# Substitutions in a nanobody against a DNA-binding protein from Pseudomonadota

The target, a DNA-binding protein from Pseudomonadota: MNEKALFAERLKTAMLAAGYEPRPSVLEREFNLRYLGRPLTFQAVRRWLRGDSLPEQDKLQVLADWLGVEPQVLRFGEQAVQKIQENRGRWETALKGEEREVLQAYLSLPVEQRKVVREVILTFAKACSKPPGEETPG

The starting nanobody, numbered sequentially rather than by an antibody scheme: EVQLVESGGGLVQAGGSLRLSCVASGIDISTHKMAWYRQPPGNERDWVATIRDDLTAYADSVKGRFTVSRDNAKNTLYLQMNSLEPEDTATYYCWDNNNRIWGQGTLVTVSS

The predicted pose of the binder on its target:
């Protein structure tokens, strides 16, 4: 089942959960009542329900607000969003003990000392990204 | 019974201004999503502007030149049209999205 078809199923499920029949006429009426921009046609919202198109972000946000769901969950599904959040957590915990200790020590410094250390780190990072024997001011 | 009546249309020179009114009777529009549409000669009716509460939105072609507003005490919707261009020539319609009713329209002609 492709991305558009999965979105159509999630939209229908969200409409039912919110107490709305998942029909194009209901979707058109309720969406256009809330959306301030150029009103969508019956055919445009029917394409969402048939799995023939995906809403742009502004329209996705209106659907999400109306139906009481997270826009990224409606767009991609709960499992996909959960995997992204788990990967973020893994990145946050992936700092090695030595790197974490350095970061914690840095954050404990008074503002004046942090500025100095920051400049030193950035200067070395810049110098190490350039070929040997080449220096630039500033 | 339930009516939307537009007025304020007419002939105006390019660069001029007009203010359209839409008076509602038989319904209270103060909390409704109201809109202006226009139908150029020989073309389809096209969205111009929307107002709901204090929120507004405009078609790109009129943004910065047109202002939609509402006077709830008079149960009236307005469209202030400035810097008019010949391409703005159309019959302008008031739309109540909540009741899904149209007014009869008012003709605006912009001459060059």
């Amino acid at each position: 089942m492709n991305e558009k078809a999965l979105f159509a199923e999630r939209l229908k499920t969200a409409m039912l959960a919110a107490g709305y029949e998942p029909r194009p006429s209901v979707l058109e009426r309720e969406f256009n009542l809330r959306y301030l921009g150029r009103p969508l046609t019956f055919q445009a919202v029917r394409r969402w329900l048939r799995g023939d198109s995906l809403p742009e972000q502004d329209k996705l946000q209106v659907l999400a607000d109306w139906l009481g769901v997270e826009p990224q969950v409606l767009r991609f599904g709960e499992q996909a969003v959960q995997k992204i959040q788990e990967n973020r957590g893994r990145w946050e915990t992936a700092l090695k003990g030595e790197e974490r200790e350095v970061l914690q020590a840095y954050l404990s410094l008074p503002v004046e000392q942090r500025k100095v250390v920051r400049e030193v780190i950035l200067t070395f990072a810049k110098a190490c990204s350039k070929p040997p024997g080449e220096e630039t001011p500033g | 019974e339930v009516q939307l009546v537009e007025s304020g249309g007419g002939l105006v020179q390019a660069g001029g201004s007009l203010r359209l009114s839409c008076v509602a009777s038989g319904i209270d529009i103060s909390t409704h999503k109201m809109a202006w549409y226009r139908q150029p000669p020989g073309n389809e009716r096209d969205w111009v502007a929307t107002i709901r509460d204090d929120l507004t939105a405009y078609a790109d072609s009129v943004k910065g030149r047109f202002t939609v507003s509402r006077d709830n005490a008079k149960n009236t919707l307005y469209l202030q049209m400035n810097s008019l261009e010949p391409e703005d020539t159309a019959t302008y319609y008031c739309w109540d999205n909540n009741n899904r009713i149209w007014g009869q329209g008012t003709l605006v002609t912009v001459s060059s």

All structures and outcomes here are computed predictions, and none has been confirmed by experiment.

## Step 1: Leu55Trp

With Leu55Trp, the binder is predicted to hold the target far less firmly. Leu55 in CDR2 rests against the target's Leu36, whereas the tryptophan variant cannot be placed reliably on the target. The indole may be too bulky to fit beside that loop residue. The starting sequence remains the working design.

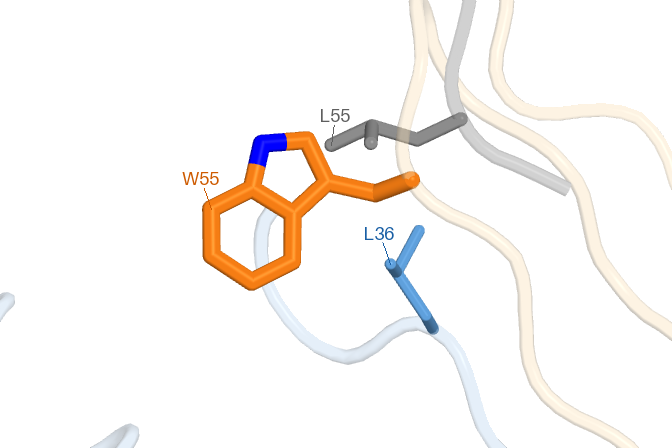
Leu55Trp beside target Leu36, with the old side chain in gray, the new one in orange and the target in blue. The close-ups each come from a single predicted structure, whose polar contacts are dashed; some don't hold up in repeat predictions, and the text doesn't count them.

## Step 2: Arg52His

The Arg52His variant has lower predicted affinity and is set aside. Arg52 in CDR2 hydrogen-bonds to the backbone of target Leu33 and Arg34 and lies against Arg34 and Leu36. With histidine, the binding arrangement is uncertain. A short imidazole probably cannot reach the carbonyls available to arginine at the end of this helix.

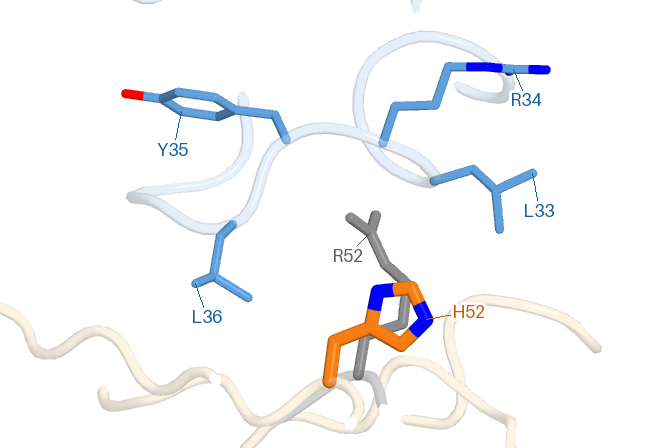
Arg52His with target Leu33, Arg34, Tyr35 and Leu36.

## Step 3: Thr50Lys

The computed outcome of Thr50Lys is a large loss of engagement. Thr50 in CDR2 touches target Leu36 and hydrogen-bonds to its backbone, while the lysine variant yields no dependable complex. Lysine's long, charged side chain plausibly overshoots a backbone that a short polar group meets comfortably. Threonine stays.

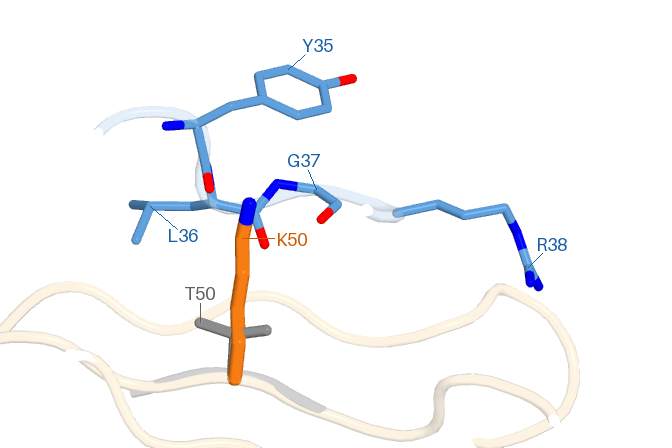
Thr50Lys laid onto the earlier design's pose, with target Tyr35, Leu36, Gly37 and Arg38.

## Step 4: Arg52Met

Arg52Met weakens predicted binding and is not kept. No clear pose emerges to compare with the original, but methionine cannot donate arginine's hydrogen bonds to the backbone of target Leu33 and Arg34. Taken with histidine, this suggests that the position needs both reach and hydrogen-bond donors.

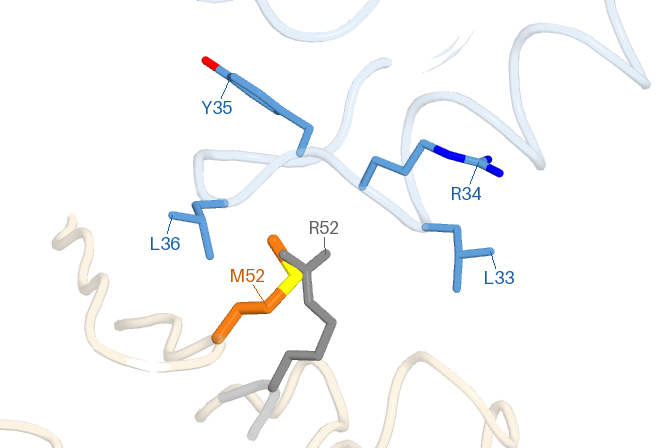
Arg52Met alongside the target stretch from Leu33 to Leu36.

## Step 5: Arg100Asn

With Arg100Asn, the binder is expected to grip the target less firmly. Arg100 in CDR3 only grazes target Glu28 and Arg29, and the variant's placement is unresolved, so the contacts do not explain the loss. Removing a positive charge near Glu28 could contribute. The working design keeps arginine.

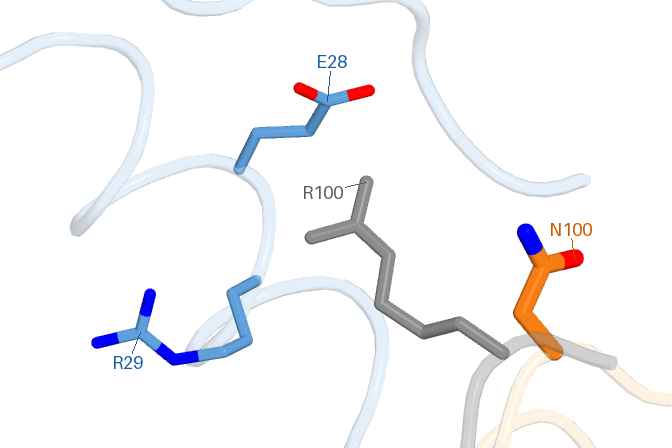
Arg100Asn near target Glu28 and Arg29.

## Step 6: Ala57Asn

Ala57Asn is modelled as affinity-lowering and is dropped. The methyl group of Ala57 in CDR2 sits against target Leu36, a simple nonpolar contact. Asparagine brings a polar amide to that spot, but the resulting complex is too uncertain to show why it fares worse.

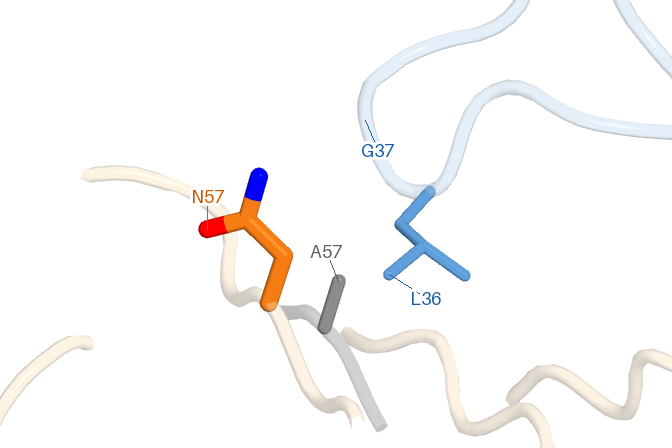
Ala57Asn with target Leu36 and Gly37.

## Step 7: Lys33Trp

For Lys33Trp, the predicted result is a large loss of engagement. The binder's Lys33, in CDR1, hydrogen-bonds to the backbone of target Asn32 and Tyr35 and leans on target Leu33. Tryptophan leaves no convincing binding mode. Lysine's flexible ammonium probably suits the exposed carbonyls at the helix end in a way that a rigid indole cannot, and lysine is retained.

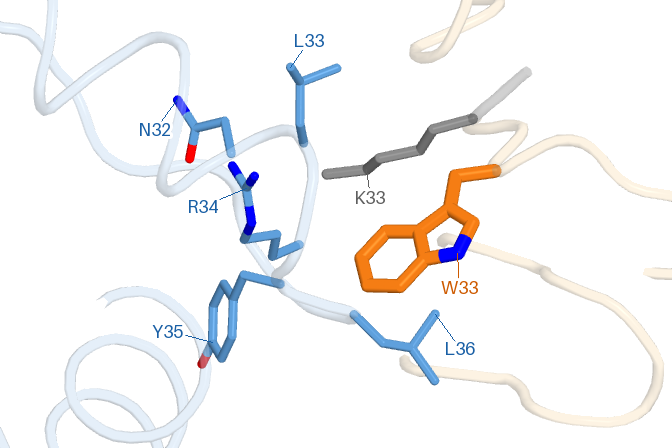
Lys33Trp with the target stretch from Asn32 to Leu36.

## Step 8: Ala57Glu

Ala57Glu has essentially no effect on predicted binding. Glutamate preserves alanine's contact with target Leu36, perhaps through its methylene groups. Neither size nor polarity alone, then, accounts for the asparagine result. With nothing gained, the working design keeps Ala57.

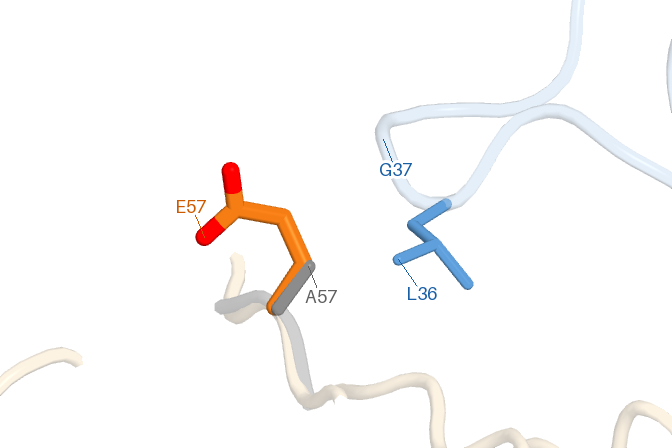
Ala57Glu beside target Leu36 and Gly37.

## Step 9: Thr50Asn

With Thr50Asn, the binder is predicted to hold the target more firmly. Asparagine gives up threonine's packing against target Leu36, but keeps a hydrogen bond to that residue's backbone and also bonds to the backbone of Gly37. Elsewhere, the binder's Arg100 settles against target Arg29. The amide, reaching slightly farther than a hydroxyl, seems a better match for the loop's main chain. Thr50Asn enters the working design.

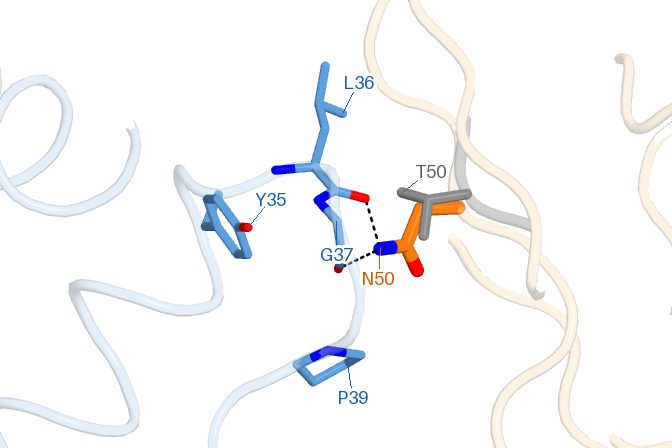
Thr50Asn with target Tyr35, Leu36, Gly37 and Pro39.

## Step 10: Asn50Met

The Asn50Met variant has lower computed affinity than the new working design. Methionine touches target Leu36 but forfeits the backbone hydrogen bonds to Leu36 and Gly37, and the binder's Ala57 loses its own contact with Leu36. Nonpolar packing appears to be a poor exchange for those bonds, so Asn50 stays.

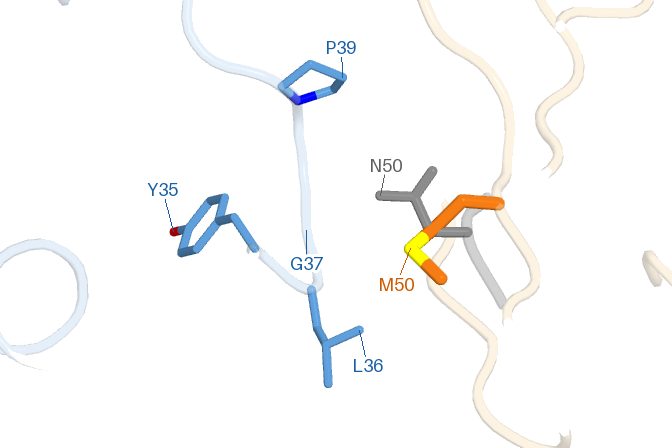
Asn50Met near target Tyr35, Leu36, Gly37 and Pro39.

## Step 11: Leu55Gln

The predicted outcome of Leu55Gln is no appreciable change in engagement. Leucine lies against target Leu36, whereas glutamine only brushes it. That this costs so little suggests that the hydrophobic contact from position 55 is a minor contributor. The substitution is not carried forward.

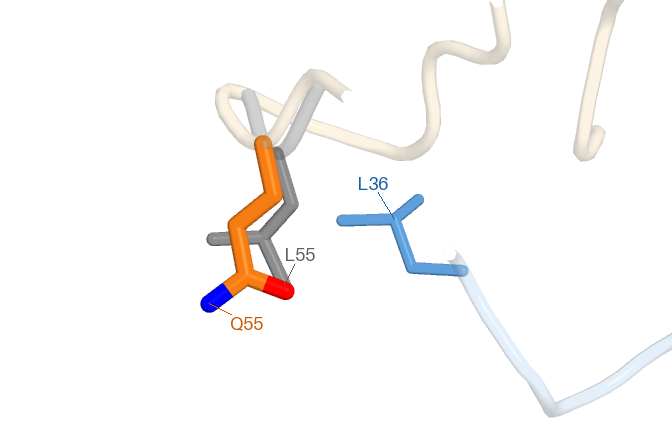
Leu55Gln beside target Leu36.

## Step 12: Asn50Leu

Asn50Leu greatly weakens predicted binding and is discarded. Asparagine bonds to the backbone of target Leu36 and Gly37, while the leucine variant has no well-defined position on the target. Since leucine resembles asparagine in shape, the missing polar group is a likelier cause than bulk alone.

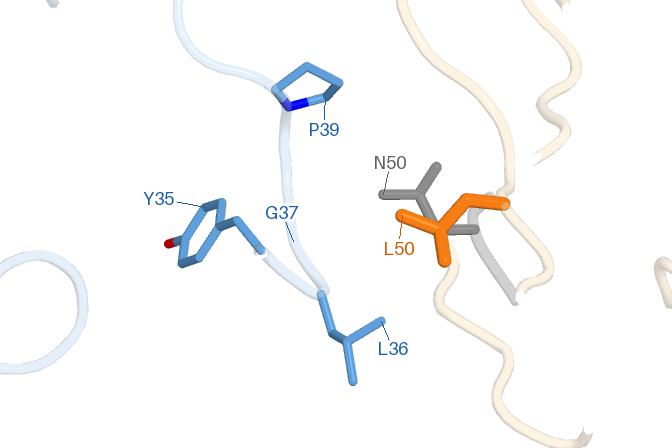
Asn50Leu with target Tyr35, Leu36, Gly37 and Pro39.

## Step 13: Ala59Tyr

With Ala59Tyr, the modelled binder holds the target less firmly. Ala59 in CDR2 scarcely reaches target Arg38, and tyrosine makes fuller contact with it. An aromatic ring against arginine is often favorable, so the contacts leave this loss unexplained. Alanine remains.

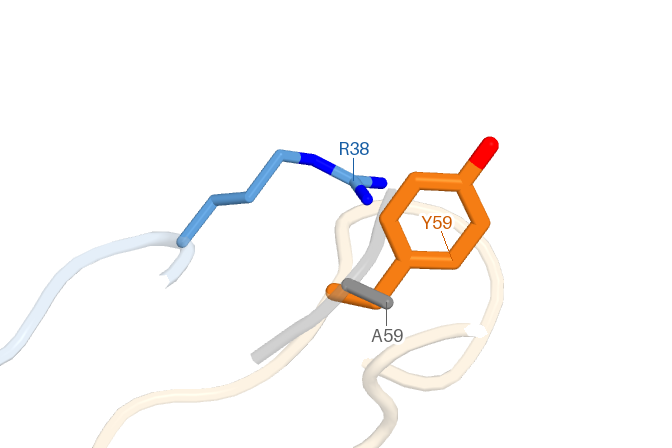
Ala59Tyr next to target Arg38.

## Step 14: Asn97Glu

Asn97Glu is predicted to enhance affinity. Asn97 in CDR3 contacts target Leu33, and the longer glutamate lies against Asn32 as well, although the binder's Asn50 loses its hydrogen bond to the backbone of target Leu36. Broader coverage of the helix may outweigh that loss. A negative charge might also suit this arginine-rich region, though no salt bridge from Glu97 appears. The working design now carries Thr50Asn + Asn97Glu.

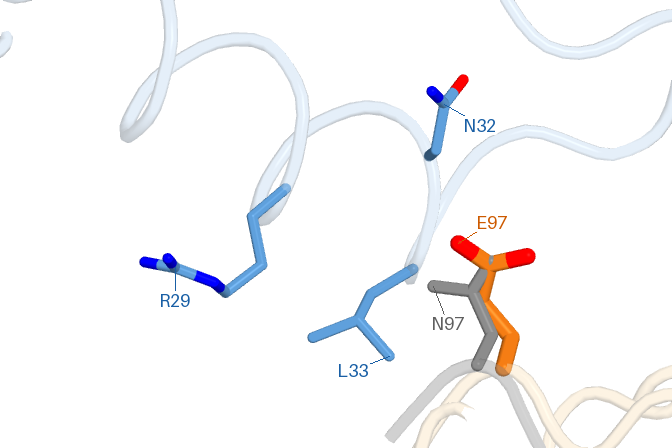
Asn97Glu with target Arg29, Asn32 and Leu33.

## Step 15: Leu55Ala

For Leu55Ala, computed engagement comes out about the same. Trimming leucine to a methyl group leaves only a glancing contact with target Leu36. Together with glutamine and tryptophan, this suggests that position 55 can do without close packing but cannot accept a large ring. The working design keeps leucine.

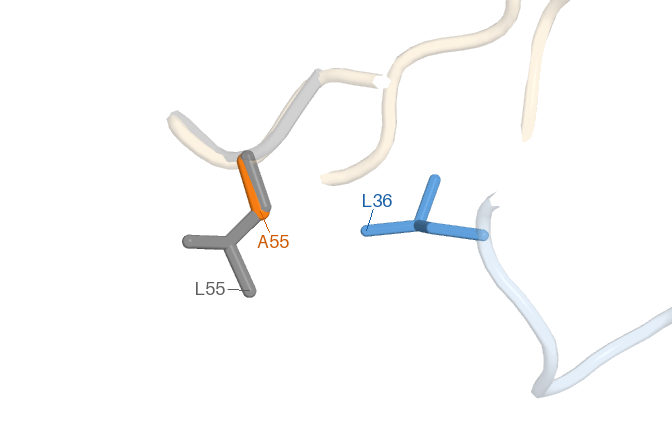
Leu55Ala beside target Leu36.

## Step 16: Glu97Thr

Glu97Thr weakens modelled binding. Threonine still touches target Leu33 but no longer meets Asn32, and the return of the hydrogen bond from the binder's Asn50 to target Leu36 does not compensate. As with asparagine, a shorter neutral side chain fares worse, pointing to glutamate's reach, its charge or both. Glu97 stays.

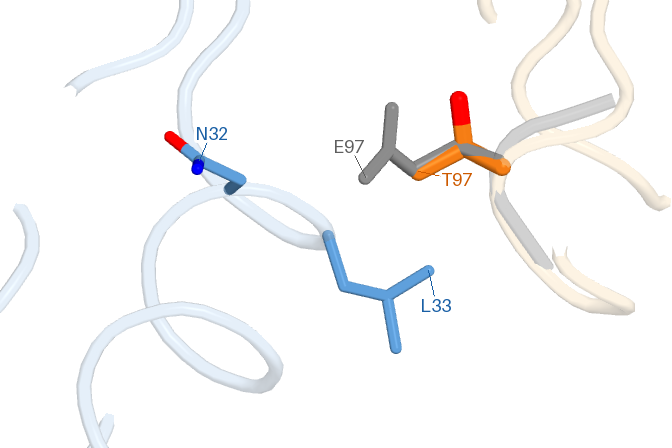
Glu97Thr with target Asn32 and Leu33.

## Step 17: Asn98Phe

With Asn98Phe, the binder is expected to hold the target less firmly. Phenylalanine keeps this CDR3 position's contact with target Leu33, and its backbone gains a hydrogen bond to target Arg29. The binder's Asn50 regains its bond to target Leu36, while Arg52 stops resting against that leucine. The lost packing may matter more than the new bonds, but these mixed changes do not settle the cause. Asn98 is retained.

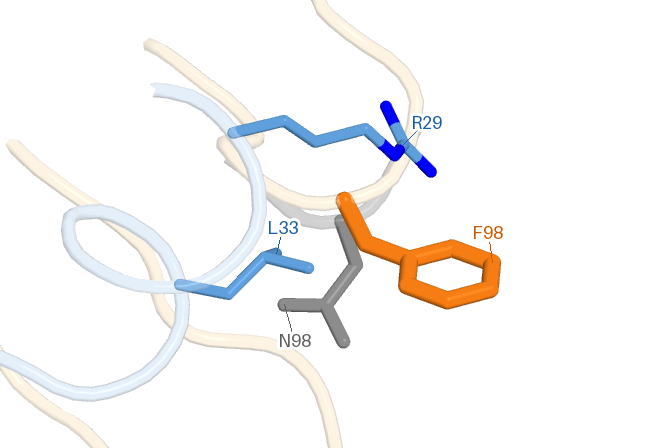
Asn98Phe with target Arg29 and Leu33.

## Step 18: Asn50Val

The Asn50Val variant has far lower predicted affinity and is rejected. In the working design, Asn50 lies against target Leu36 and hydrogen-bonds to the backbone of Gly37. Valine keeps only the Leu36 contact. As with methionine and leucine, the likely problem is a side chain that cannot bond to the loop's main chain.

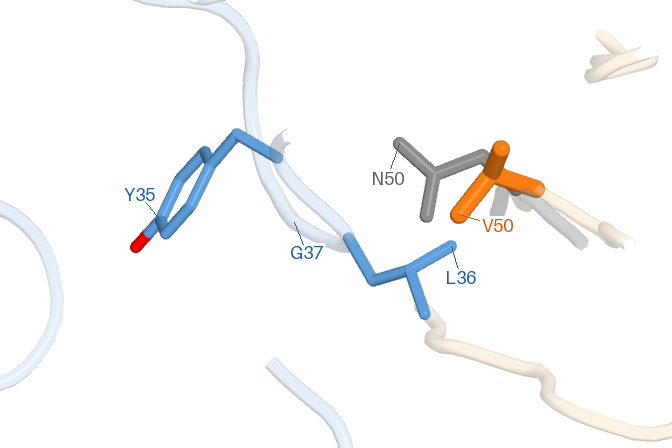
Asn50Val with target Tyr35, Leu36 and Gly37.

## The final design: Thr50Asn + Asn97Glu

The best design carries Thr50Asn + Asn97Glu. It is predicted to bind far better than the starting nanobody, and its interface is modelled with moderate confidence.

Its sequence: EVQLVESGGGLVQAGGSLRLSCVASGIDISTHKMAWYRQPPGNERDWVANIRDDLTAYADSVKGRFTVSRDNAKNTLYLQMNSLEPEDTATYYCWDENNRIWGQGTLVTVSS

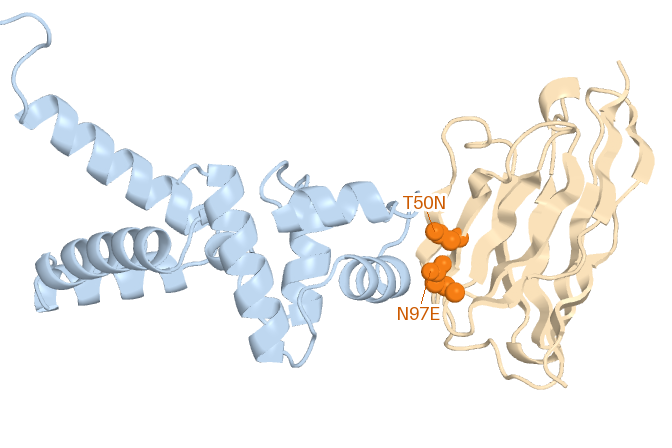
The whole final complex, with the target in pale blue, the binder in pale orange and the side chains from Thr50Asn + Asn97Glu as orange spheres.

## What this target wants from a binder

The predictions favor a binder that hydrogen-bonds to the target's backbone where a helix gives way to a loop, between Asn32 and Pro39. Long, positively charged donors suit binder positions 33 and 52: in the final design, Lys33 reaches the backbone of target Asn32 and Tyr35, and Arg52 that of Arg34. Position 50 favors a compact polar side chain, with asparagine, bonded to target Gly37, the best of those tried.

On the helix, the predictions prefer glutamate at binder position 97, covering target Asn32 and Leu33, with Asn98 beside it. Binder positions 55 and 57 flank target Leu36 and are more forgiving, accepting glutamine or alanine at 55 and glutamate at 57. In the framework, Asp46 forms a salt bridge with target Arg38 and Trp47 lies along Gly37 to Pro39, though neither is tested by substitution.

The predictions argue most strongly against tryptophan at binder positions 33 or 55, and against lysine, leucine or valine at 50. They also disfavor methionine at 50, histidine or methionine at 52, asparagine at 57 or 100, and threonine at 97. Tyrosine at 59 and phenylalanine at 98 make new contacts yet lower predicted affinity, so added contact alone is a poor guide on this surface.